# Reshaping a minibinder against a GntR family regulator

The surface covered by this binder was a patch of helices, neighbouring loops and a short strand hairpin on a GntR family transcriptional regulator from Myxococcota. The binder, 90 residues long, met it with strands and loops.

Target sequence: MPLEVELDYDRGLPVYRQIYEAVTRALASGRLGSDEQLPTIVELAAQLGINPNTVARAYRDLEHDGHIVGKRGRGTFPAPDRKPAEGSRDDVLRDIYERAIRDGARHGLSPRDILRYFRKATTDG

Starting binder: MKKLKVYGPFPFDDEDLYYWEIVFETDDKELELSGLADKKEKVFNADVIYRDKDTNTFYEIDFGNNIPAEDVEEAIEIAKEIFKLFLKLL

Predicted complex (target, then binder):
């Protein structure tokens, strides 16, 4: 399964940090499973249309922080003894909420406006 | 006089790539060059993130692409010399 990364150049957050966050969210949510290989640096850079240095920086930080590991001859994988994040589901939800609030503010929407819509949408579903 | 700090090289062995960083920091600014050397193609790429600590803003600068270097040690030395020249213009 390919890792999906959506870059937002208006966030005021460097692209390598956005890649870092996307990977950690995918690990925490289980979207990227323990046996699933991450894209290579070159592959992800091509998919995103960015300099491979930016991806390499994110991957180096992820490896340094114990989230991923290189397996010689096999590629890059989630680290096998990474600490499962307690409340990892809550952390993913918090990130989604914070992003929605930030994007909403850029369009003149309050957090109350966004929460009201989410309640309506989930009740209809 | 502030000195450049070099971190790495850090290998990505499954891709024949080496990553490094060169950092120059003052009380109000941080410049961080990242380099990625391709062992097979014998080139490296580099970019810089400049951070203004007072305003909490940053700028990403494409510093160079496909710069020839025989190995990662030469790539780091070339990057250090280019980075030093860049710093003198600031």
């Amino acid at each position: 399964m390919p890792l999906e990364v959506e870059l937002d150049y208006d966030r005021g957050l460097p692209v390598y940090r956005q890649i870092y966050e996307a990977v950690t969210r995918a690990l925490a949510s289980g979207r990227l499973g323990s046996d699933e290989q991450l894209p290579t640096i070159v592959e992800l850079a091509a998919q995103l249309g960015i300099n491979p240095n930016t991806v390499a920086r994110a991957y180096r930080d992820l490896e340094h922080d114990g989230h991923i590991v290189g397996k010689r001859g096999r590629g890059t994988f989630p680290a096998p003894d990474r600490k499962p994040a307690e409340g990892s589901r809550d952390d993913v939800l918090r990130d989604i909420y914070e992003r929605a609030i930030r994007d909403g503010a850029r369009h003149g929407l309050s957090p109350r406006d966004i929460l009201r819509y989410f309640r309506k949408a989930t009740t209809d579903g | 006089m502030k000195k450049l700090k070099v971190y790495g090289p850090f290998p990505f062995d499954d891709e024949d790539l080496y990553y490094w960083e060169i950092v120059f920091e003052t009380d109000d600014k941080e410049l961080e060059l990242s380099g990625l050397a391709d062992k097979k193609e014998k080139v490296f790429n580099a970019d810089v993130i400049y951070r203004d600590k007072d305003t909490n803003t940053f700028y990403e600068i494409d510093f160079g692409n496909n710069i020839p270097a025989e190995d990662v040690e030469e790539a780091i030395e070339i990057a250090k010399e280019i980075f030093k020249l860049f710093l003198k213009l600031l």

All structures and binding outcomes here were computed, not measured. Each variant was made from, and compared with, the best design so far, called the template. Swaps were always in the binder.

## Variant 1

Phe12 to Met and Glu15 to Pro altered a binder loop. Phe12 had rested on target Ile41, Ala56, Tyr59 and Arg60, while Glu15 touched target Thr40 and hydrogen-bonded to the backbone of Ile41 and Val42. Following these swaps, predicted binding was essentially unaltered, and the template stayed. Met12 kept only target Ile41 and Ala56, but Pro15 gained a backbone hydrogen bond to target Arg72, perhaps offsetting the losses.

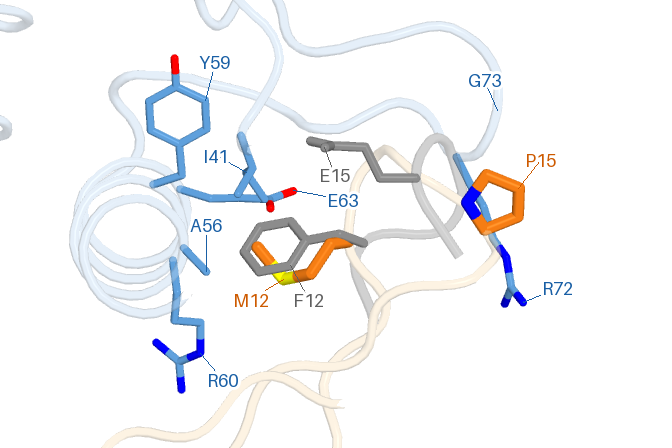
Phe12 to Met and Glu15 to Pro near target Ile41, Ala56 and Arg72, with old side chains gray, new ones orange and target residues blue. These views use one predicted model apiece and draw its polar contacts as dashes; the discussion ignores those that don't recur across predictions.

## Variant 2

Arg51 to Trp replaced a strand residue that grazed target Pro14. When it was introduced, predicted binding held steady. The tryptophan found no lasting partner and was not kept.

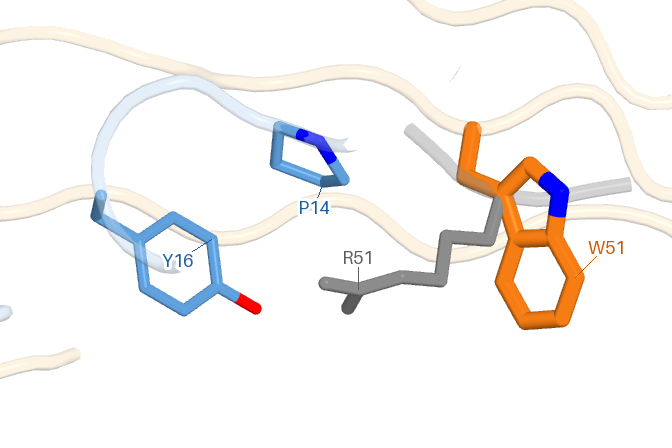
Arg51 to Trp near target Pro14 and Tyr16.

## Variant 3

Glu21 to Asp shortened an acid near the like-charged target Asp61, and Phe58 to Ala removed a ring lying on target Gly12, Leu13 and Pro14. The pair severely impaired predicted binding, leaving no reliable pose. Losing the ring's cover was a plausible cause, though Asp21 may have contributed.

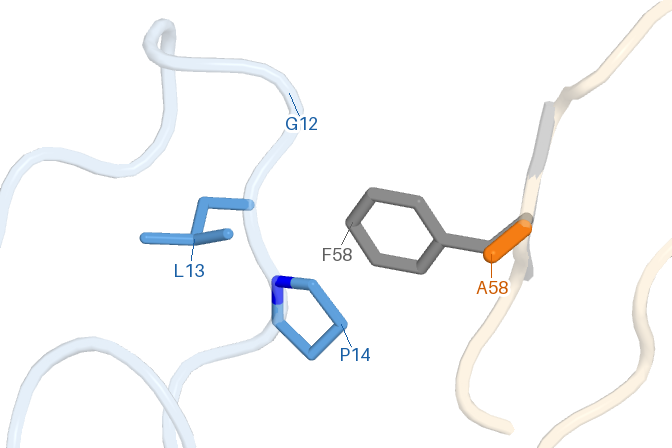
Phe58 to Ala by target Gly12, Leu13 and Pro14, with the variant laid onto the earlier pose.

## Variant 4

Phe12 to Tyr added a hydroxyl to the ring against target Ile41 and Tyr59, while Ala46 to Arg enlarged a residue skimming target Asn53. With both in place, predicted engagement was far worse than the template's. No convincing pose emerged, and either larger side chain might have crowded the interface.

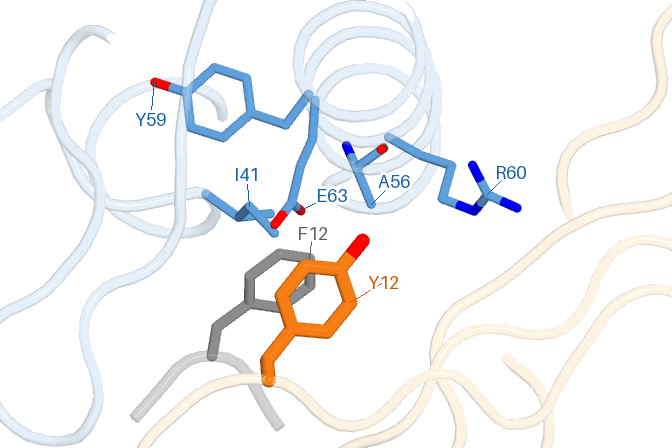
Phe12 to Tyr near target Ile41, Ala56, Tyr59 and Arg60.

## Variant 5

Asp47 to Gly removed a strand side chain that brushed target Asn53 and Thr54. This swap was predicted to tighten binding, and the variant became the template. Gly47 hardly touched the target, but binder Ser34 gained a hydrogen bond to target Asn53, while binder Asn45 lost one. Shedding a carboxylate with no strong partner may have let the sheet settle closer.

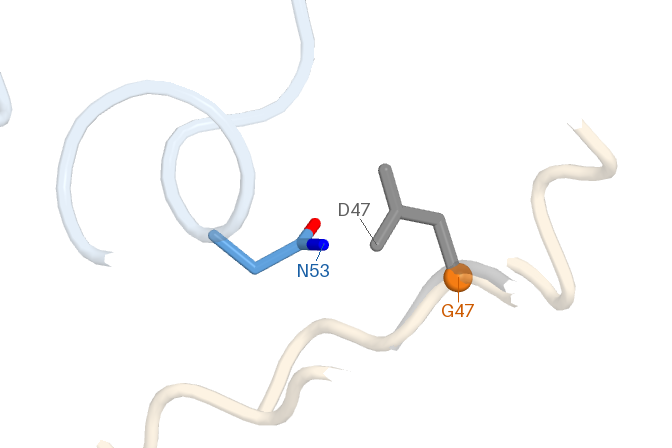
Asp47 to Gly beside target Asn53, with the old binder laid onto the new pose.

## Variant 6

Asp13 to Ala changed a loop residue with no steady partner, and Asn45 to Ala trimmed one grazing target Asn51, Pro52 and Asn53. Bearing both, the binder was predicted to bind more strongly and became the template. Ala13 nestled against target Gly70 and Gly75 and made a backbone hydrogen bond with Gly73, while Ala45 met target Pro52. Small nonpolar groups probably suited these close approaches, though their separate effects were unknown.

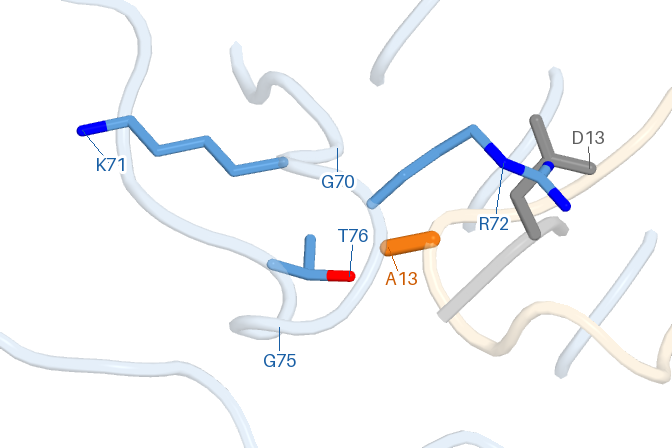
Asp13 to Ala near target Gly70, Arg72 and Gly75.

## Variant 7

Gly47 to Phe put a ring where glycine skimmed target Asn53. Glu60 to Gln neutralized a residue that touched target Pro14 and hydrogen-bonded to the Val15 backbone. Following these swaps, predicted binding was sharply reduced, with no dependable pose. Crowding at position 47 or a weakened backbone bond could each have been responsible.

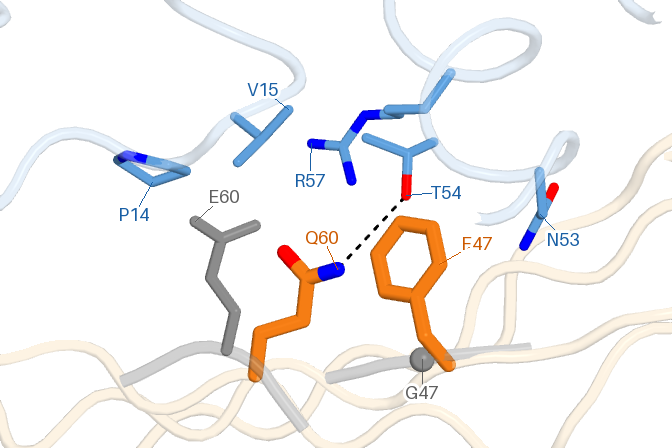
Glu60 to Gln and Gly47 to Phe near target Pro14, Val15 and Asn53.

## Variant 8

Glu32 to Gln neutralized a salt-bridge partner of target Arg57, and Ala46 to Leu enlarged a residue whose backbone bonded to target Asn51. When they were introduced, predicted binding declined. Leu46 kept its backbone bond, and Gln32 still hydrogen-bonded to target Arg57. The lost charge pairing was a likely cost, although leucine's bulk could not be excluded.

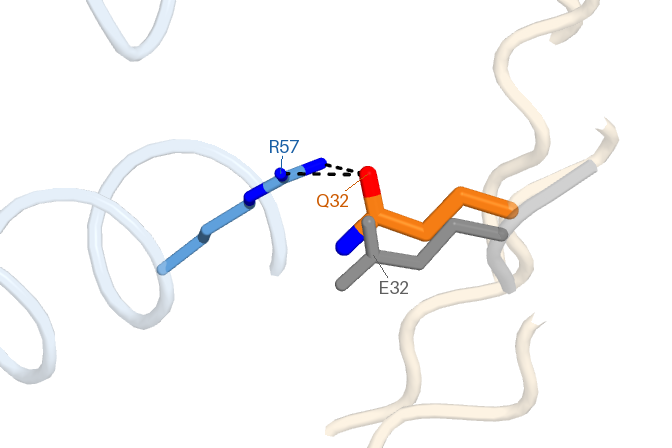
Glu32 to Gln beside target Arg57.

## Variant 9

Glu21 to Tyr replaced an acid that now formed a salt bridge with target Arg57, and Thr55 to Ser changed a loop residue with no steady contact. Together they impaired predicted binding. Tyr21 lay against target Arg60 instead, and Ser55 stayed unengaged, suggesting that position 21's contact with Arg57 mattered.

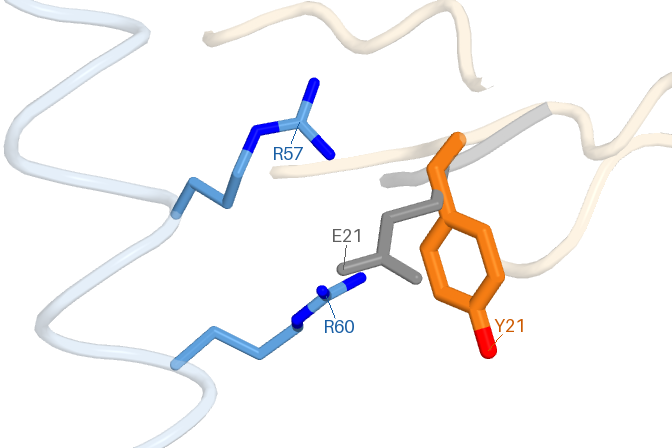
Glu21 to Tyr near target Arg57 and Arg60.

## Variant 10

Asp54 to Lys reversed a loop charge with no steady partner, and Phe58 to His changed the ring on target Gly12, Leu13 and Pro14. With these in place, the target was predicted to be engaged about as well as before, so the template stayed. His58 covered the same residues, suggesting that a more polar flat ring could serve.

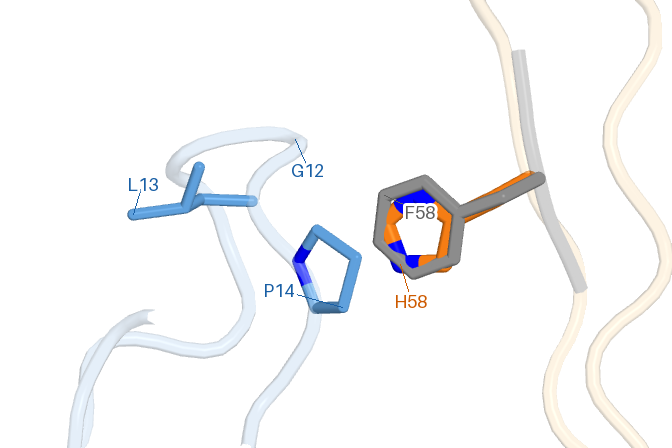
Phe58 to His against target Gly12, Leu13 and Pro14.

## Variant 11

Tyr19 to Phe took the hydroxyl off a ring lying on target Ala56, Arg57 and Arg60, while Glu21 to Gln neutralized the acid paired with Arg57. Adding them made no real difference to predicted binding, and neither was kept. Phe19 retained the ring's contacts and Gln21 still reached target Arg57, so shape apparently mattered more here than hydroxyl or charge.

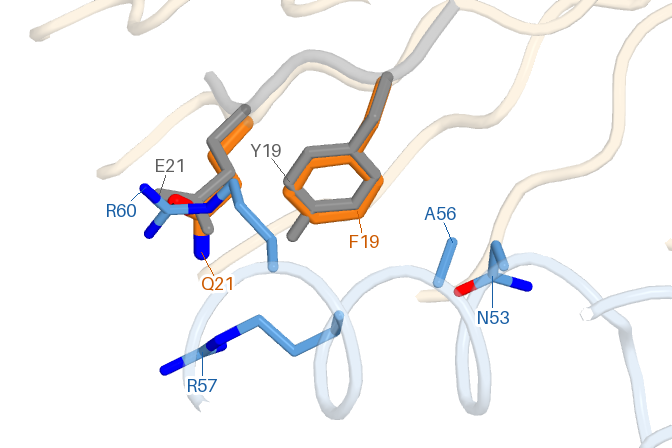
Tyr19 to Phe and Glu21 to Gln near target Ala56, Arg57 and Arg60.

## Variant 12

Phe12 to Tyr and Tyr19 to Thr changed two rings that both touched target Ala56 and Arg60. Bearing them, the binder was predicted to bind far less strongly. Tyr12 hydrogen-bonded to target Thr76 but left Ala56 and Arg60, which Thr19 scarcely reached. Uncovering that helix face probably outweighed the new bond.

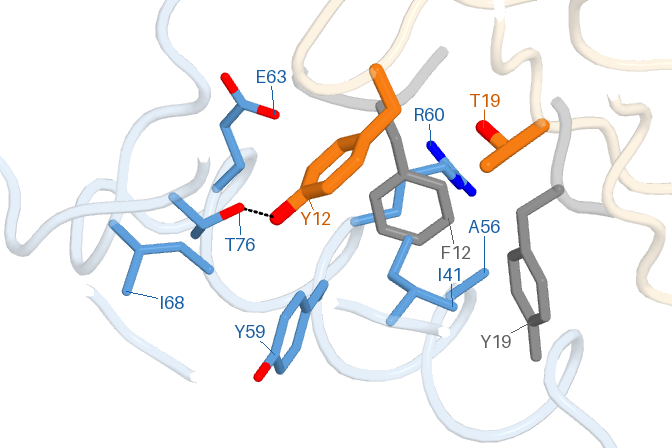
Phe12 to Tyr and Tyr19 to Thr near target Ala56, Arg60 and Thr76.

## Variant 13

Glu15 to Ile changed a residue now resting on target Arg72, and Glu21 to Asp shortened a partner of target Arg57. Following these swaps, predicted binding was reduced. Ile15 kept hold of target Arg72 and added a backbone bond, whereas Asp21 lost steady contact. Insufficient reach at position 21 seemed the likelier cause.

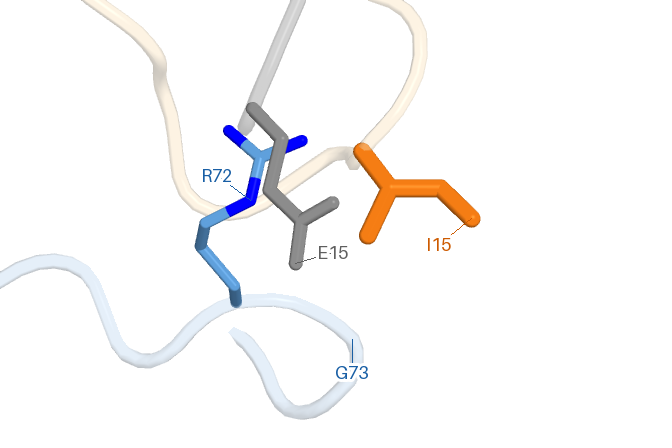
Glu15 to Ile near target Arg72 and Gly73.

## Variant 14

Glu41 to Lys and Arg51 to Trp changed two residues without steady target contacts. When they were introduced, predicted binding improved, giving a new template. Trp51 now lay on target Pro14, a favourable pairing of aromatic ring and proline, while Lys41 stayed unengaged. Tryptophan alone had not helped in variant 2, so the intervening swaps or the charge reversal may have mattered.

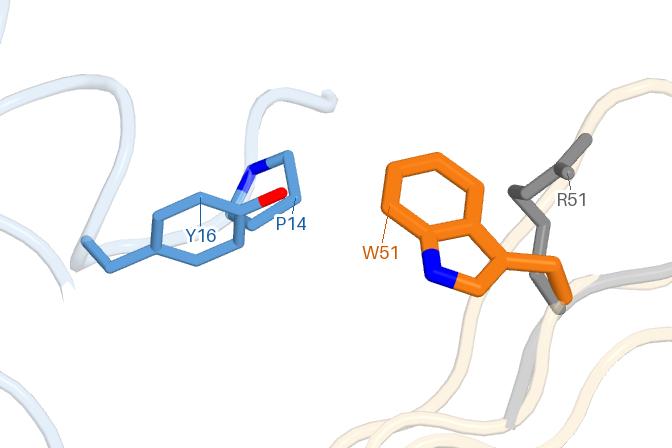
Arg51 to Trp near target Pro14 and Tyr16.

## Variant 15

Glu15 to Lys reversed a charge that now formed a salt bridge with target Arg72. The swap did not appreciably move predicted binding and was not kept. Lys15 only grazed the arginine, so the bridge had probably contributed little.

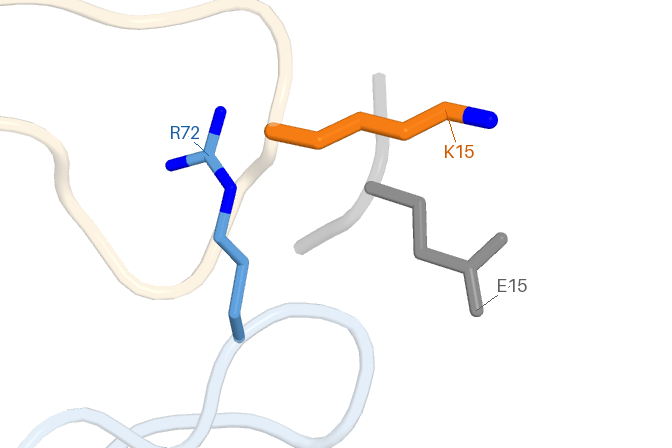
Glu15 to Lys beside target Arg72.

## Variant 16

Ala13 to Gln enlarged the residue against target Gly70 and Gly75, and Asp62 to Leu removed a hydrogen-bond partner of target Asn51. With both in place, predicted engagement was worse than the template's. Both new side chains made only glancing contacts. Glutamine was probably too large for its niche, and leucine could not replace the polar bond.

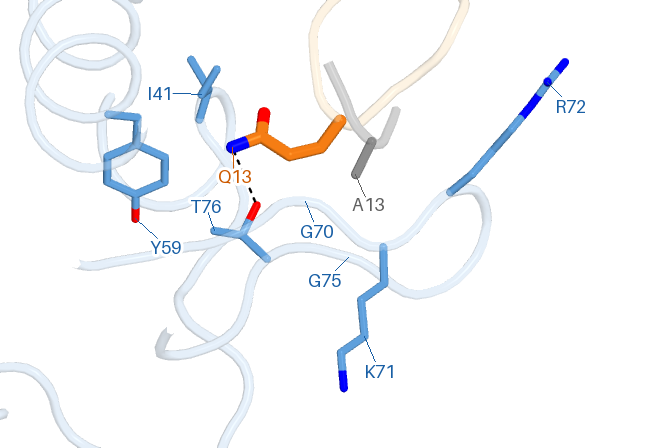
Ala13 to Gln near target Gly70, Arg72 and Gly75.

## Variant 17

Phe12 to Met and Glu15 to Pro returned, with Phe12 on target Ile41, Ala56, Tyr59 and Arg60, and Glu15 paired with target Arg72. Adding them was predicted to tighten binding, and this variant became the template. Met12 gave up the ring's contacts, but it and Pro15 made backbone hydrogen bonds to target Arg72, which binder Tyr18 also bonded. Proline may have stiffened the loop against the hairpin. The pair had been neutral in variant 1, so its value apparently depended on the swaps adopted since.

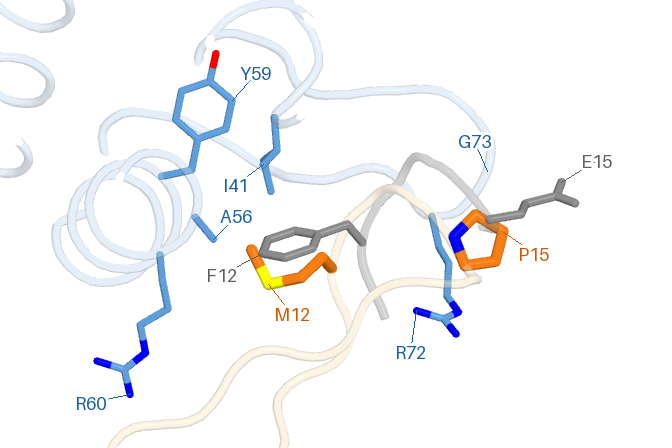
Phe12 to Met and Glu15 to Pro near target Ile41, Arg72 and Gly73.

## Variant 18

Tyr19 to Glu replaced the ring on target Ala56, Arg57 and Arg60, and Glu60 to Phe replaced the acid bonded to the target's Val15 backbone. Bearing both, the binder was predicted to bind far less strongly and had no reliable pose. Either loss might have sufficed.

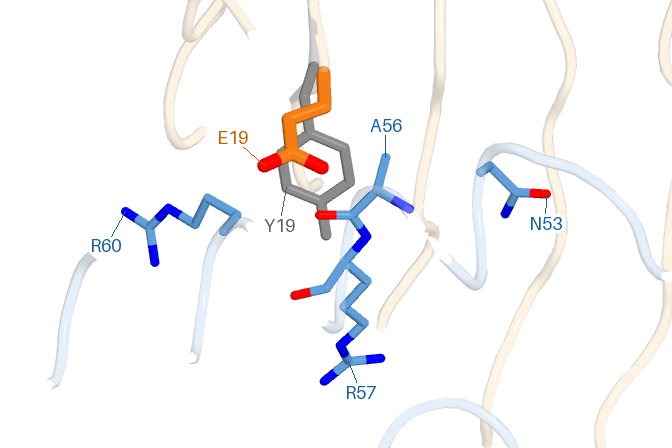
Tyr19 to Glu near target Ala56, Arg57 and Arg60, with the variant laid onto the earlier pose.

## Variant 19

Tyr19 to Phe, on the same helix face, came with Leu36 to Glu, at a strand position covering target Pro52, Asn53 and Ala56. Following these swaps, predicted binding was greatly reduced, and no convincing pose remained. Since Phe19 had been tolerated in variant 11, burying a charge at position 36 was the likelier cause.

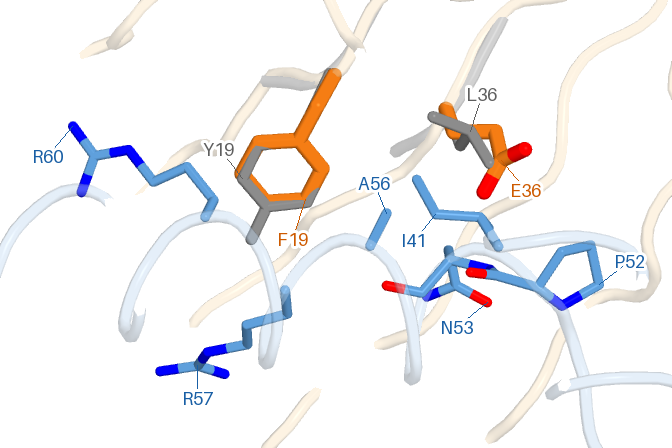
Tyr19 to Phe and Leu36 to Glu near target Pro52, Asn53 and Ala56, with the variant laid onto the earlier pose.

## What the target favored

Variant 17 was the best design, predicted to bind far better than the start, with a confidently modelled interface. It carried Phe12 to Met, Asp13 to Ala, Glu15 to Pro, Glu41 to Lys, Asn45 to Ala, Asp47 to Gly and Arg51 to Trp.

Final binder: MKKLKVYGPFPMADPDLYYWEIVFETDDKELELSGLADKKKKVFAAGVIYWDKDTNTFYEIDFGNNIPAEDVEEAIEIAKEIFKLFLKLL

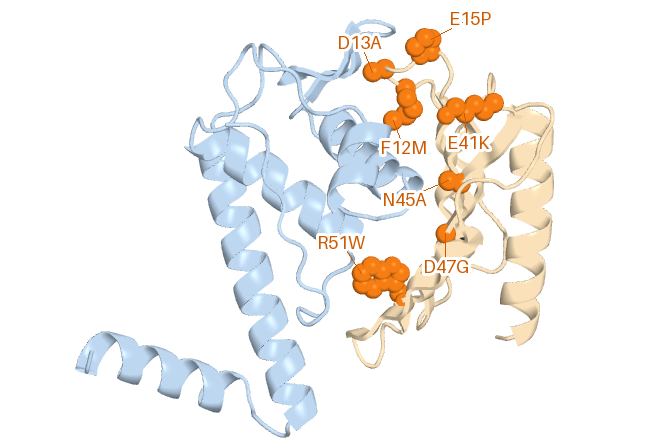
The final complex, with target pale blue, binder pale orange and side chains that differ from the start as orange spheres.

Although most swaps were tested in pairs, the predictions favored nonpolar cover on the target helix spanning Pro52 to Arg60, from an aromatic ring at binder position 19 and leucine at 36. Around target Pro14, they favored flat rings at binder positions 58 and 51.

For polar contacts, they favored binder Glu32 and a Glu or Gln at 21 reaching target Arg57, binder Glu60 at the target's Val15 backbone, and binder Asp62 at target Asn51. Close approaches suited small residues at binder positions 13, 45 and 47, and the loop bearing Met12 and Pro15 held target Arg72 largely through backbone bonds.

The changes to avoid, on these predictions, were added bulk at binder positions 13, 46 and 47, tyrosine at 12, a short acid at 21, charge at 36, and loss of the rings at 19 or 58.